Changing a minibinder against a Halomonas aldehyde-activating protein

Target, aldehyde-activating protein from Halomonas: MSNGPYMRGECQCGAVALLVTGSALAGDEKSGLIWWRQQDLQLAQGELLERDLGDRTIASCAECGQQVWMIFPGRDDIETPLALWPFD

Starting binder: QTLRDRVRRYLRYNFPGVELIRIVERGNIYRLYFLFDGDRYMAMMPEEEAESEEVVEDRLDEFQRFIEARRRREAQ

Co-folded model of the target and the binder:
Amino acid sequence: MSNGPYMRGECQCGAVALLVTGSALAGDEKSGLIWWRQQDLQLAQGELLERDLGDRTIASCAECGQQVWMIFPGRDDIETPLALWPFD
Amino acid sequence: QTLRDRVRRYLRYNFPGVELIRIVERGNIYRLYFLFDGDRYMAMMPEEEAESEEVVEDRLDEFQRFIEARRRREAQ
Repeated sequence: MSNGPYMRGECQCGAVALLVTGSALAGDEKSGLIWWRQQDLQLAQGELLERDLGDRTIASCAECGQQVWMIFPGRDDIETPLALWPFD
Repeated sequence: QTLRDRVRRYLRYNFPGVELIRIVERGNIYRLYFLFDGDRYMAMMPEEEAESEEVVEDRLDEFQRFIEARRRREAQ
């Protein structure tokens, strides 16, 4: 059984929070991005505005506008900014 | 054999070109930092999972496949 979330991430204003319960697939410091399995990430708090661009969907915090994830059709990963997460 | 030694050995044989440069432990999670073709990447691994050689190898496989796929898409 899953033992609950490993990490909580928040947008800059704190209105949106995400929880992850698994290890990240990868992070890239140059682009400032980190990827998770979609099944391991959930919206825990706040409201999102989603924009479907056809080849991707972008979700942003409804309050501050910070992008919190991007999803590409046909992939099972989800891209988030590294800055959401409490890494040093 | 340390986690560092196990990871380096696995990469040398299975993913040449990816170099482990640092391991940071915070909150019972290891963060592993890698260098690949001049770029820095990171993978996460819970401390408890890092005790299993098979789990570590599976995580490294996932990490490498994801990075290689991303780089191929970026090169198109």

Every structure here is computed, and every verdict on binding is a prediction drawn from those structures, with nothing measured.

1. What is the expected affinity change for the I67T design, with the starting binder as the reference? Prediction: none to speak of. In the binder's third helix, I67 packs against target A26, which the smaller, more polar threonine only grazes. Binder R70 gains packing on target D28, while binder R31 loses its salt bridge to target D88. Close packing at position 67 seems dispensable, and the reference stays.

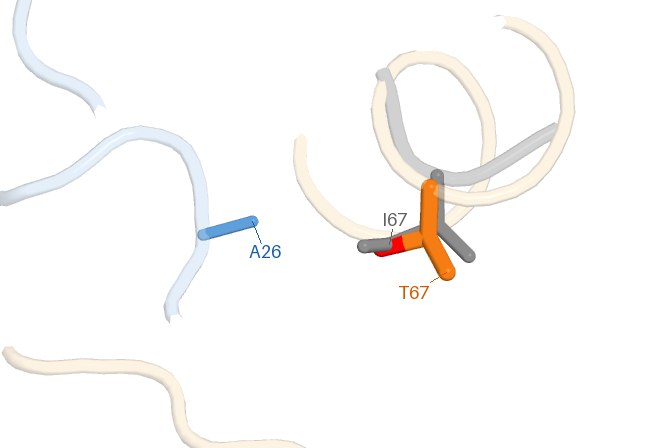
Binder change I67T near target A26, with the old side chain gray, the new one orange and target residues blue. Dashes in these pictures mark polar contacts in a single prediction; the discussion ignores those that don't recur across predictions.

2. Is E62R a help, a hindrance or neither for binding the target? Prediction: a major hindrance. Binder E62, also in the third helix, forms a salt bridge with target R37. With arginine there, the model finds no reliable placement for the binder, so there are no new contacts to read. A likely cause is repulsion, since binder R59 already puts a positive charge near target R37. E62 is kept.

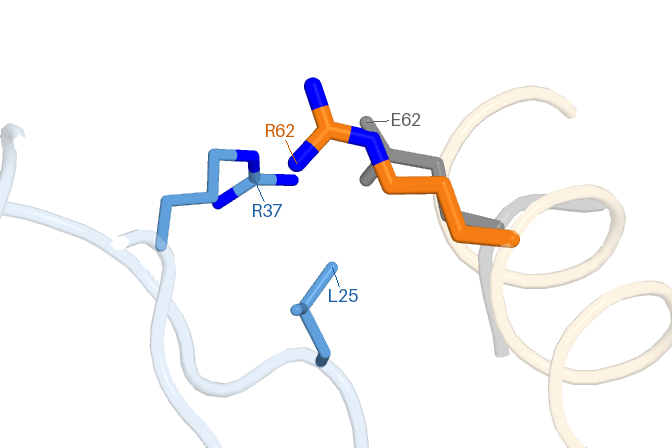
Binder change E62R, laid onto the reference pose, with target L25 and R37.

3. Is the design with E62Q and F66Y a better binder than the reference? Prediction: no, they are on par. Binder Q62 gives up the salt bridge to target R37 and rests against target L25. In the same helix, Y66 keeps the phenylalanine's packing on target L25, A26, W35 and D77, and its hydroxyl adds a hydrogen bond to D77. Other contacts come and go, including a new salt bridge from binder R73 to target E79. Gains may offset losses, but a neutral residue at 62 is tolerated in this pairing. Neither change is adopted.

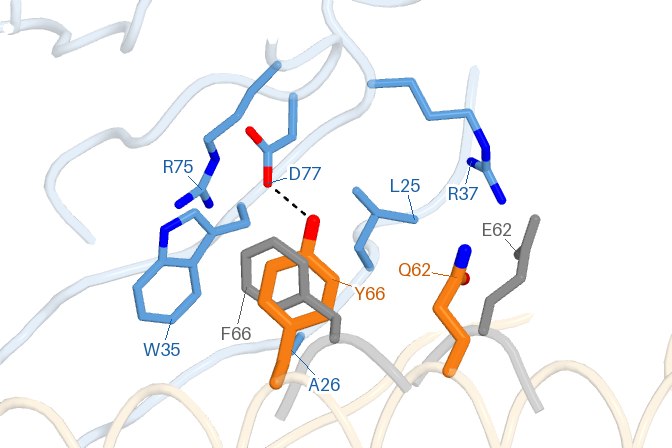
Binder changes E62Q and F66Y, with target L25, A26, W35, R37, R75 and D77.

4. How is affinity expected to respond to R22K? Prediction: hardly at all. Position 22 lies in the binder's first strand, and neither arginine nor lysine makes a lasting contact with the target from there. The change preserves the positive charge and has little to disturb. The starting binder remains the reference.

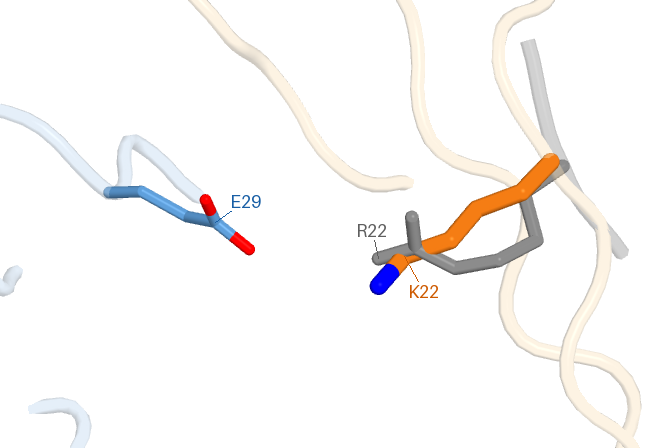
Binder change R22K, with target E29.

5. What is the verdict on M44Q: help, hindrance or neither? Prediction: a help. M44, in the binder's third strand, packs on target M7, S23, A24, W36 and F87 and hydrogen-bonds through its backbone to S23. Glutamine lets go of M7 and W36 but hydrogen-bonds to the backbone of target A24 through both its main chain and its amide side chain. Binder R59 also bonds to that backbone, and binder M42 gains packing on target I34, although binder I67 leaves target A26. Better pairing with the target's backbone plausibly explains the gain. This design becomes the reference.

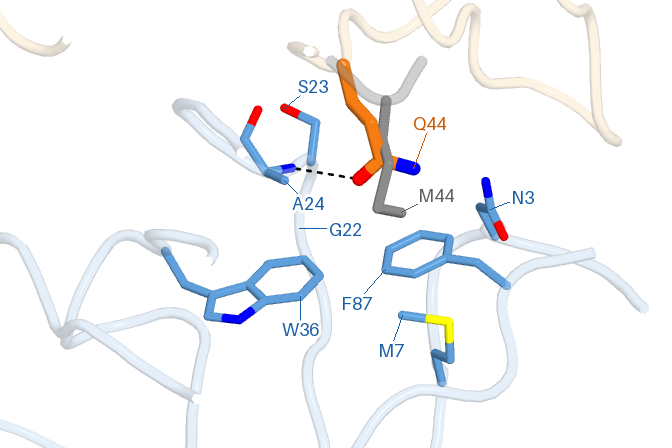
Binder change M44Q, with target residues including M7, S23, A24, W36 and F87.

6. Does the Y33W design bind better than the reference? Prediction: no, it is a poorer binder. Y33, in the binder's second strand, only brushes target E29, and tryptophan makes no consistent contact. So small a difference does not readily explain the decline. The larger ring may sit badly among its neighbors in the binder, but that is conjecture. Y33 stays.

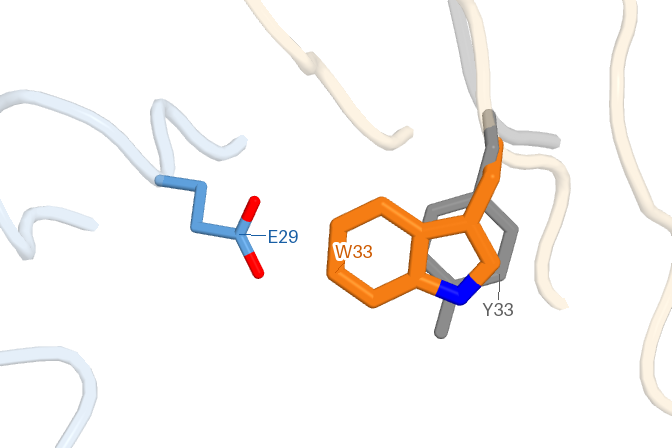
Binder change Y33W, with target E29.

7. What affinity change is expected from E62K? Prediction: a large decrease. In the current reference, binder E62 lies against target L25, and with lysine in its place the complex has no dependable modelled arrangement. Both positive residues tried here fare badly, whereas glutamine is tolerated alongside F66Y. This suggests that adding positive charge near target R37 matters more than removing the acid. The change is dropped.

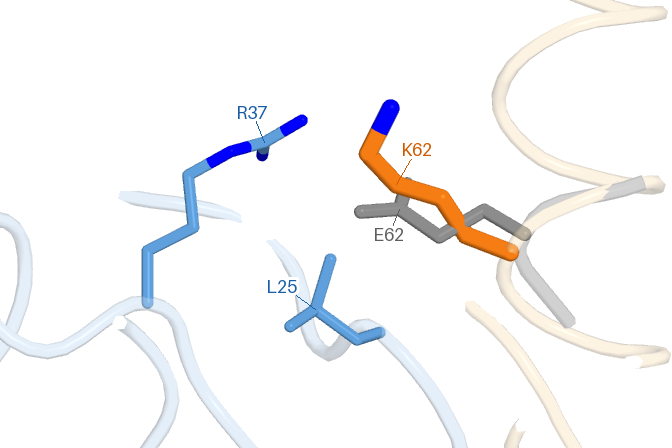
Binder change E62K, with target L25 and R37.

8. Does R59S help binding, hinder it or do neither? Prediction: it hinders binding severely. From the third helix, binder R59 hydrogen-bonds to the backbone of target A24 and L25. With serine, the binder's position on the target becomes uncertain. Serine is probably too short to span that gap, and whatever relief comes from removing a positive charge near target R37 does not make up for it. R59 is retained.

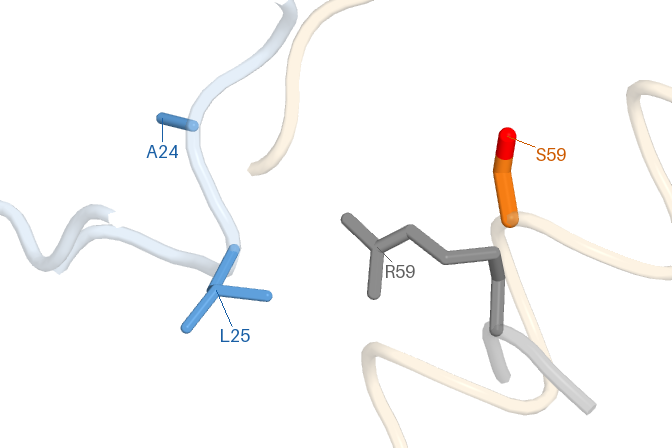
Binder change R59S, with target A24 and L25.

9. Is the design carrying Q44L and R70Y a better binder than the reference? Prediction: yes, it is the better binder. Binder L44 gives up the hydrogen bonds to target A24 and packs on target A24, W36 and F87. In the third helix, R70 has a salt bridge to target D28, a hydrogen bond to S31 and packing on W35; Y70 hydrogen-bonds to D28 and still packs on W35. Elsewhere, binder I67 returns to target A26 and binder R59 loses its bond to target A24. An aromatic ring may suit the tryptophan surface, but this design cannot divide the credit. Both changes enter the reference.

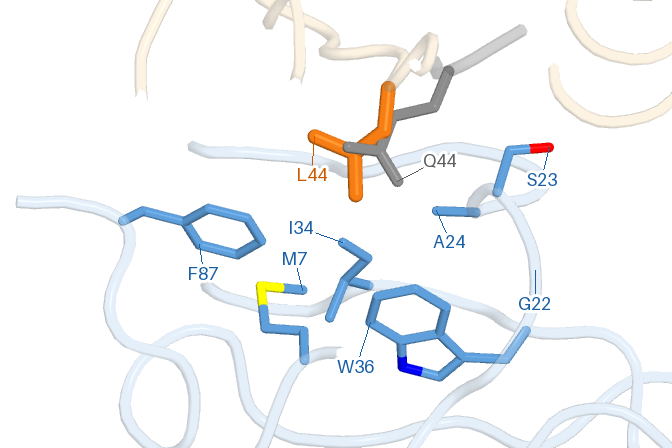
Binder change Q44L, with target residues including S23, A24, W36 and F87.

10. What is the expected effect of F66I on affinity? Prediction: an increase. Binder I66 packs on the same target residues as the phenylalanine: L25, A26, W35 and D77. The binder shifts as a whole, however. Its L44 reaches target S23, and its R26 and R31 form salt bridges with target D88, while its contacts from R31 to target F87 and from Y33 to target E29 disappear. A compact, branched side chain may let the helix settle more comfortably than a ring does. This is the new reference.

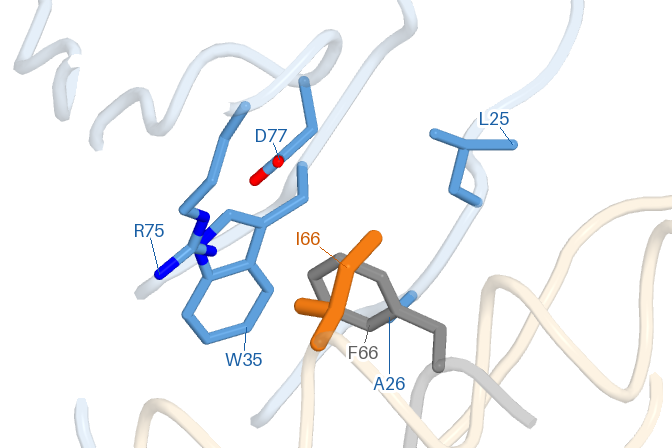
Binder change F66I, with target L25, A26, W35, R75 and D77.

11. Help, hindrance or neither: how does M42F affect binding? Prediction: a help. M42, in the binder's third strand, packs on target G27 and pairs with it backbone to backbone. Phenylalanine preserves both interactions and extends the packing to target D28, E29 and I34. The broad ring probably covers this surface more fully than the slender methionine. The gain comes even though binder R31 loses its salt bridge to target D88 and binder Y70 its packing on target S31. F42 is carried forward.

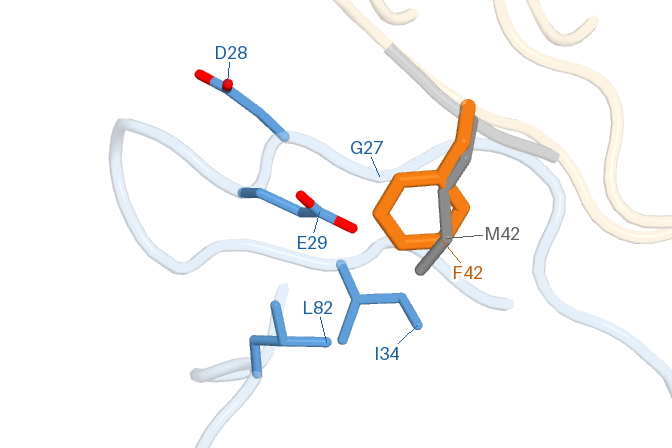
Binder change M42F, with target G27, D28, E29, I34 and L82.

12. Does the design with D39H and R73Q outperform the reference? Prediction: no, it binds less well. Binder D39, in the third strand, has only marginal contact with target K30, and histidine has no steady partner. Binder R73, in the third helix, packs on target F72 and forms a salt bridge with E79, though it lies near the positive R56. Glutamine keeps only the F72 packing. The lost salt bridge is a plausible cause, but removing the acid near target K30 could contribute too. Both changes are set aside.

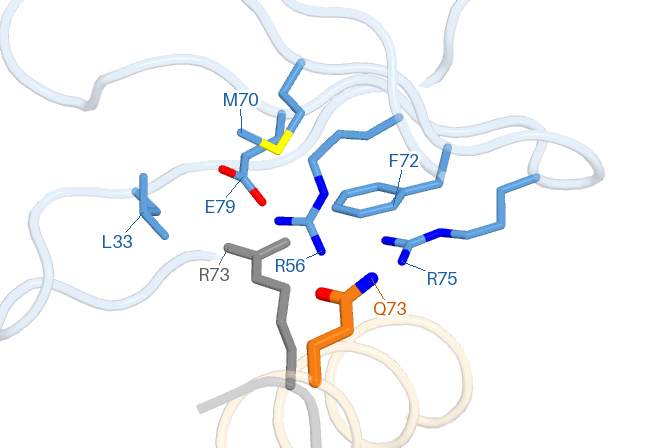
Binder change R73Q, with target residues including R56, F72 and E79.

13. What affinity change is expected when R4E and L44Q are combined? Prediction: nothing appreciable. Position 4, in the binder's first helix, has no regular target contact with either charge. In the present reference, binder L44 packs on target S23, A24 and F87 and pairs with the A24 backbone. Glutamine keeps that pairing and adds a side-chain hydrogen bond to the same backbone, but leaves F87. Binder R59 moves its hydrogen bond from the backbone of target S23 to the side chain. The exchanges seem to balance, and the reference stands.

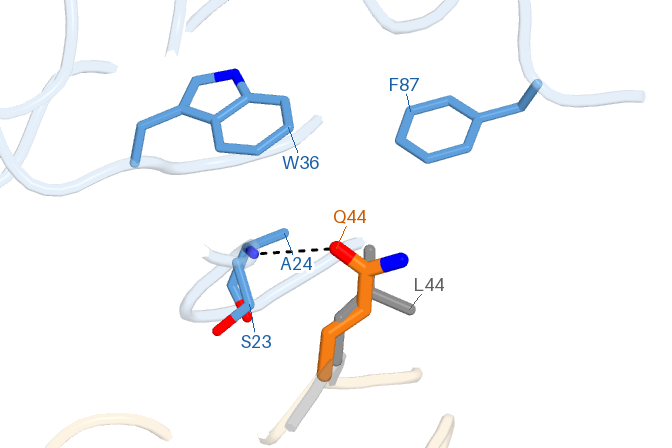
Binder change L44Q in the design that also carries R4E, with target S23, A24, W36 and F87.

14. On its own, is L44Q a help, a hindrance or neither? Prediction: neither, really. Binder Q44 keeps the leucine's contacts with target S23, A24 and F87 and adds its hydrogen bond to the A24 backbone, while binder R59 loses its bond to the backbone of target S23. Leucine and glutamine look interchangeable here. That hints that R70Y drives the gain in design 9, although positions 42 and 66 have changed since then. L44 remains.

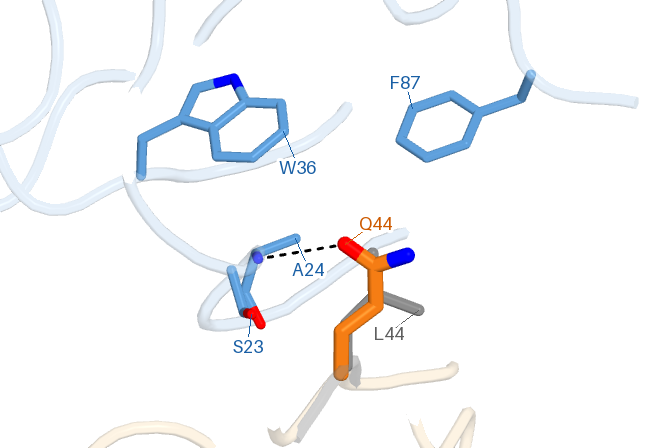
Binder change L44Q alone, with target S23, A24, W36 and F87.

15. Is the R65E design a stronger binder than the reference? Prediction: no, the two are level. R65 sits in the binder's third helix without a stable target contact. Glutamate offers a charge complementary to target R75 but only skims it, apparently too loosely to matter. The reference is unchanged.

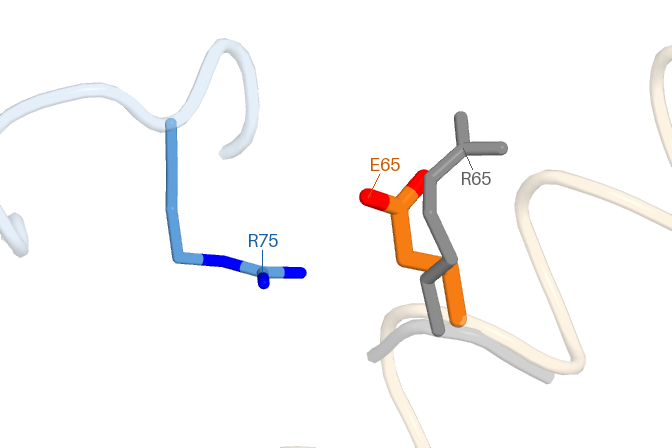
Binder change R65E, with target R75.

16. What is R26L expected to do to affinity? Prediction: very little. Binder R26, in the first strand, forms a salt bridge with target D88 in some earlier designs but is scarcely in contact with it in the reference. Leucine loses even that, with no evident cost, which suggests that this charge pair is peripheral. The change is not taken up.

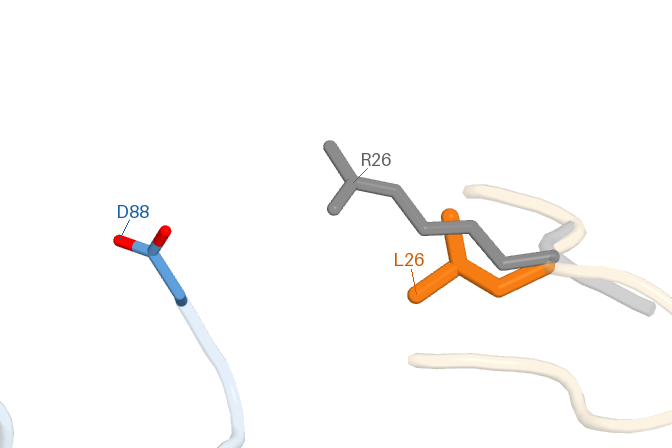
Binder change R26L, with target D88.

17. Would R40Y help binding, hinder it or do neither? Prediction: neither. At position 40 in the binder's third strand, arginine and tyrosine alike make only glancing contact with target D28. Neither the charge nor the ring seems to find much use there, in contrast to the ring at nearby binder position 42. R40 stays.

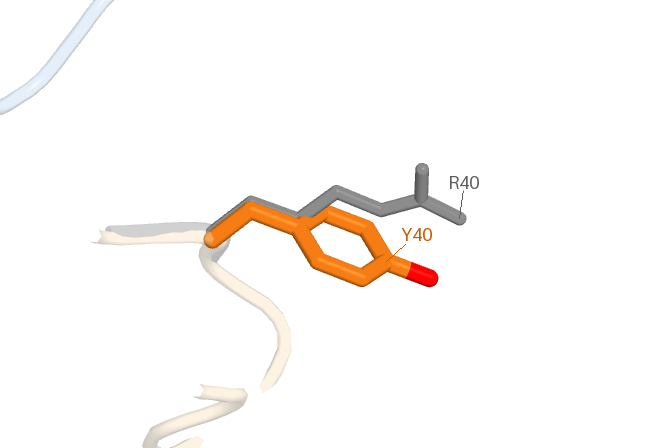
Binder change R40Y, with no target residue close enough to be drawn.

18. Is the F63Y design a better binder than the reference? Prediction: no, it is a far poorer one. Binder F63, in the third helix, packs on target A26, whereas tyrosine packs on L25 instead. Binder L44 loses both its packing on target S23 and its backbone pairing with A24, and binder R59 loses its bond to the S23 backbone. Binder Y70 does gain contact with target S31. The added hydroxyl probably cannot be accommodated at this snug site and unsettles the neighboring strand pairing. F63 is kept.

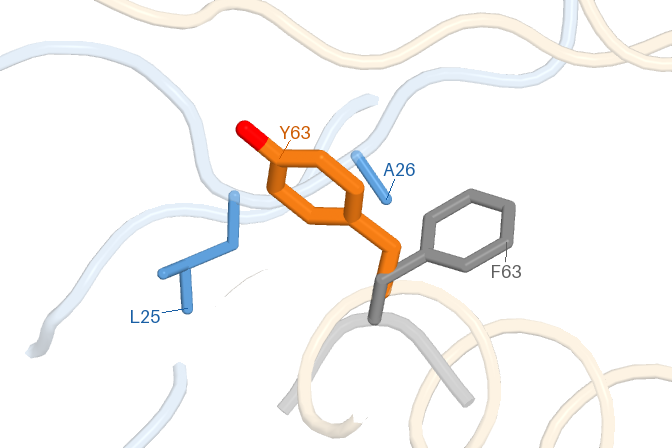
Binder change F63Y, with target L25 and A26.

The best design overall is design 11, which differs from the start by M42F, M44L, F66I and R70Y. It is predicted to bind far better than the starting binder, with a confidently modelled interface.

Final binder: QTLRDRVRRYLRYNFPGVELIRIVERGNIYRLYFLFDGDRYFALMPEEEAESEEVVEDRLDEFQRIIEAYRRREAQ

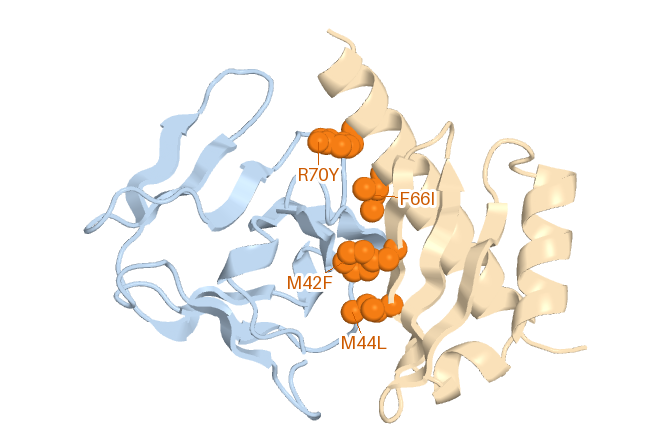
The whole final complex, with the target pale blue, the binder pale orange and the side chains that differ from the start as orange spheres.

For this target, the predictions favor a binder that lays a strand and a helix against the stretch from S23 to E29. In the binder's third strand, positions 42 and 44 pair with the backbone of target G27 and A24. Position 42 does better with phenylalanine than methionine, covering target G27 to E29 and I34. Position 44 accepts leucine or glutamine about equally, and glutamine beats the original methionine.

In the binder's third helix, the predictions favor a long arginine at 59 reaching toward the target backbone, glutamate at 62 facing target R37, and phenylalanine at 63 on target A26. A compact hydrophobic isoleucine suits position 66, against target L25, A26 and W35. Tyrosine at 70, on target L33 and W35, and arginine at 73, paired with target E79, also look worth keeping, though neither is tested alone.

The changes to avoid, by these predictions, are positive charge at binder position 62, shortening 59 to serine and adding a hydroxyl at 63. Tryptophan at 33 and the combination of D39H with R73Q carry smaller penalties. The changes tried at binder positions 4, 22, 26, 40, 65 and 67 make little predicted difference.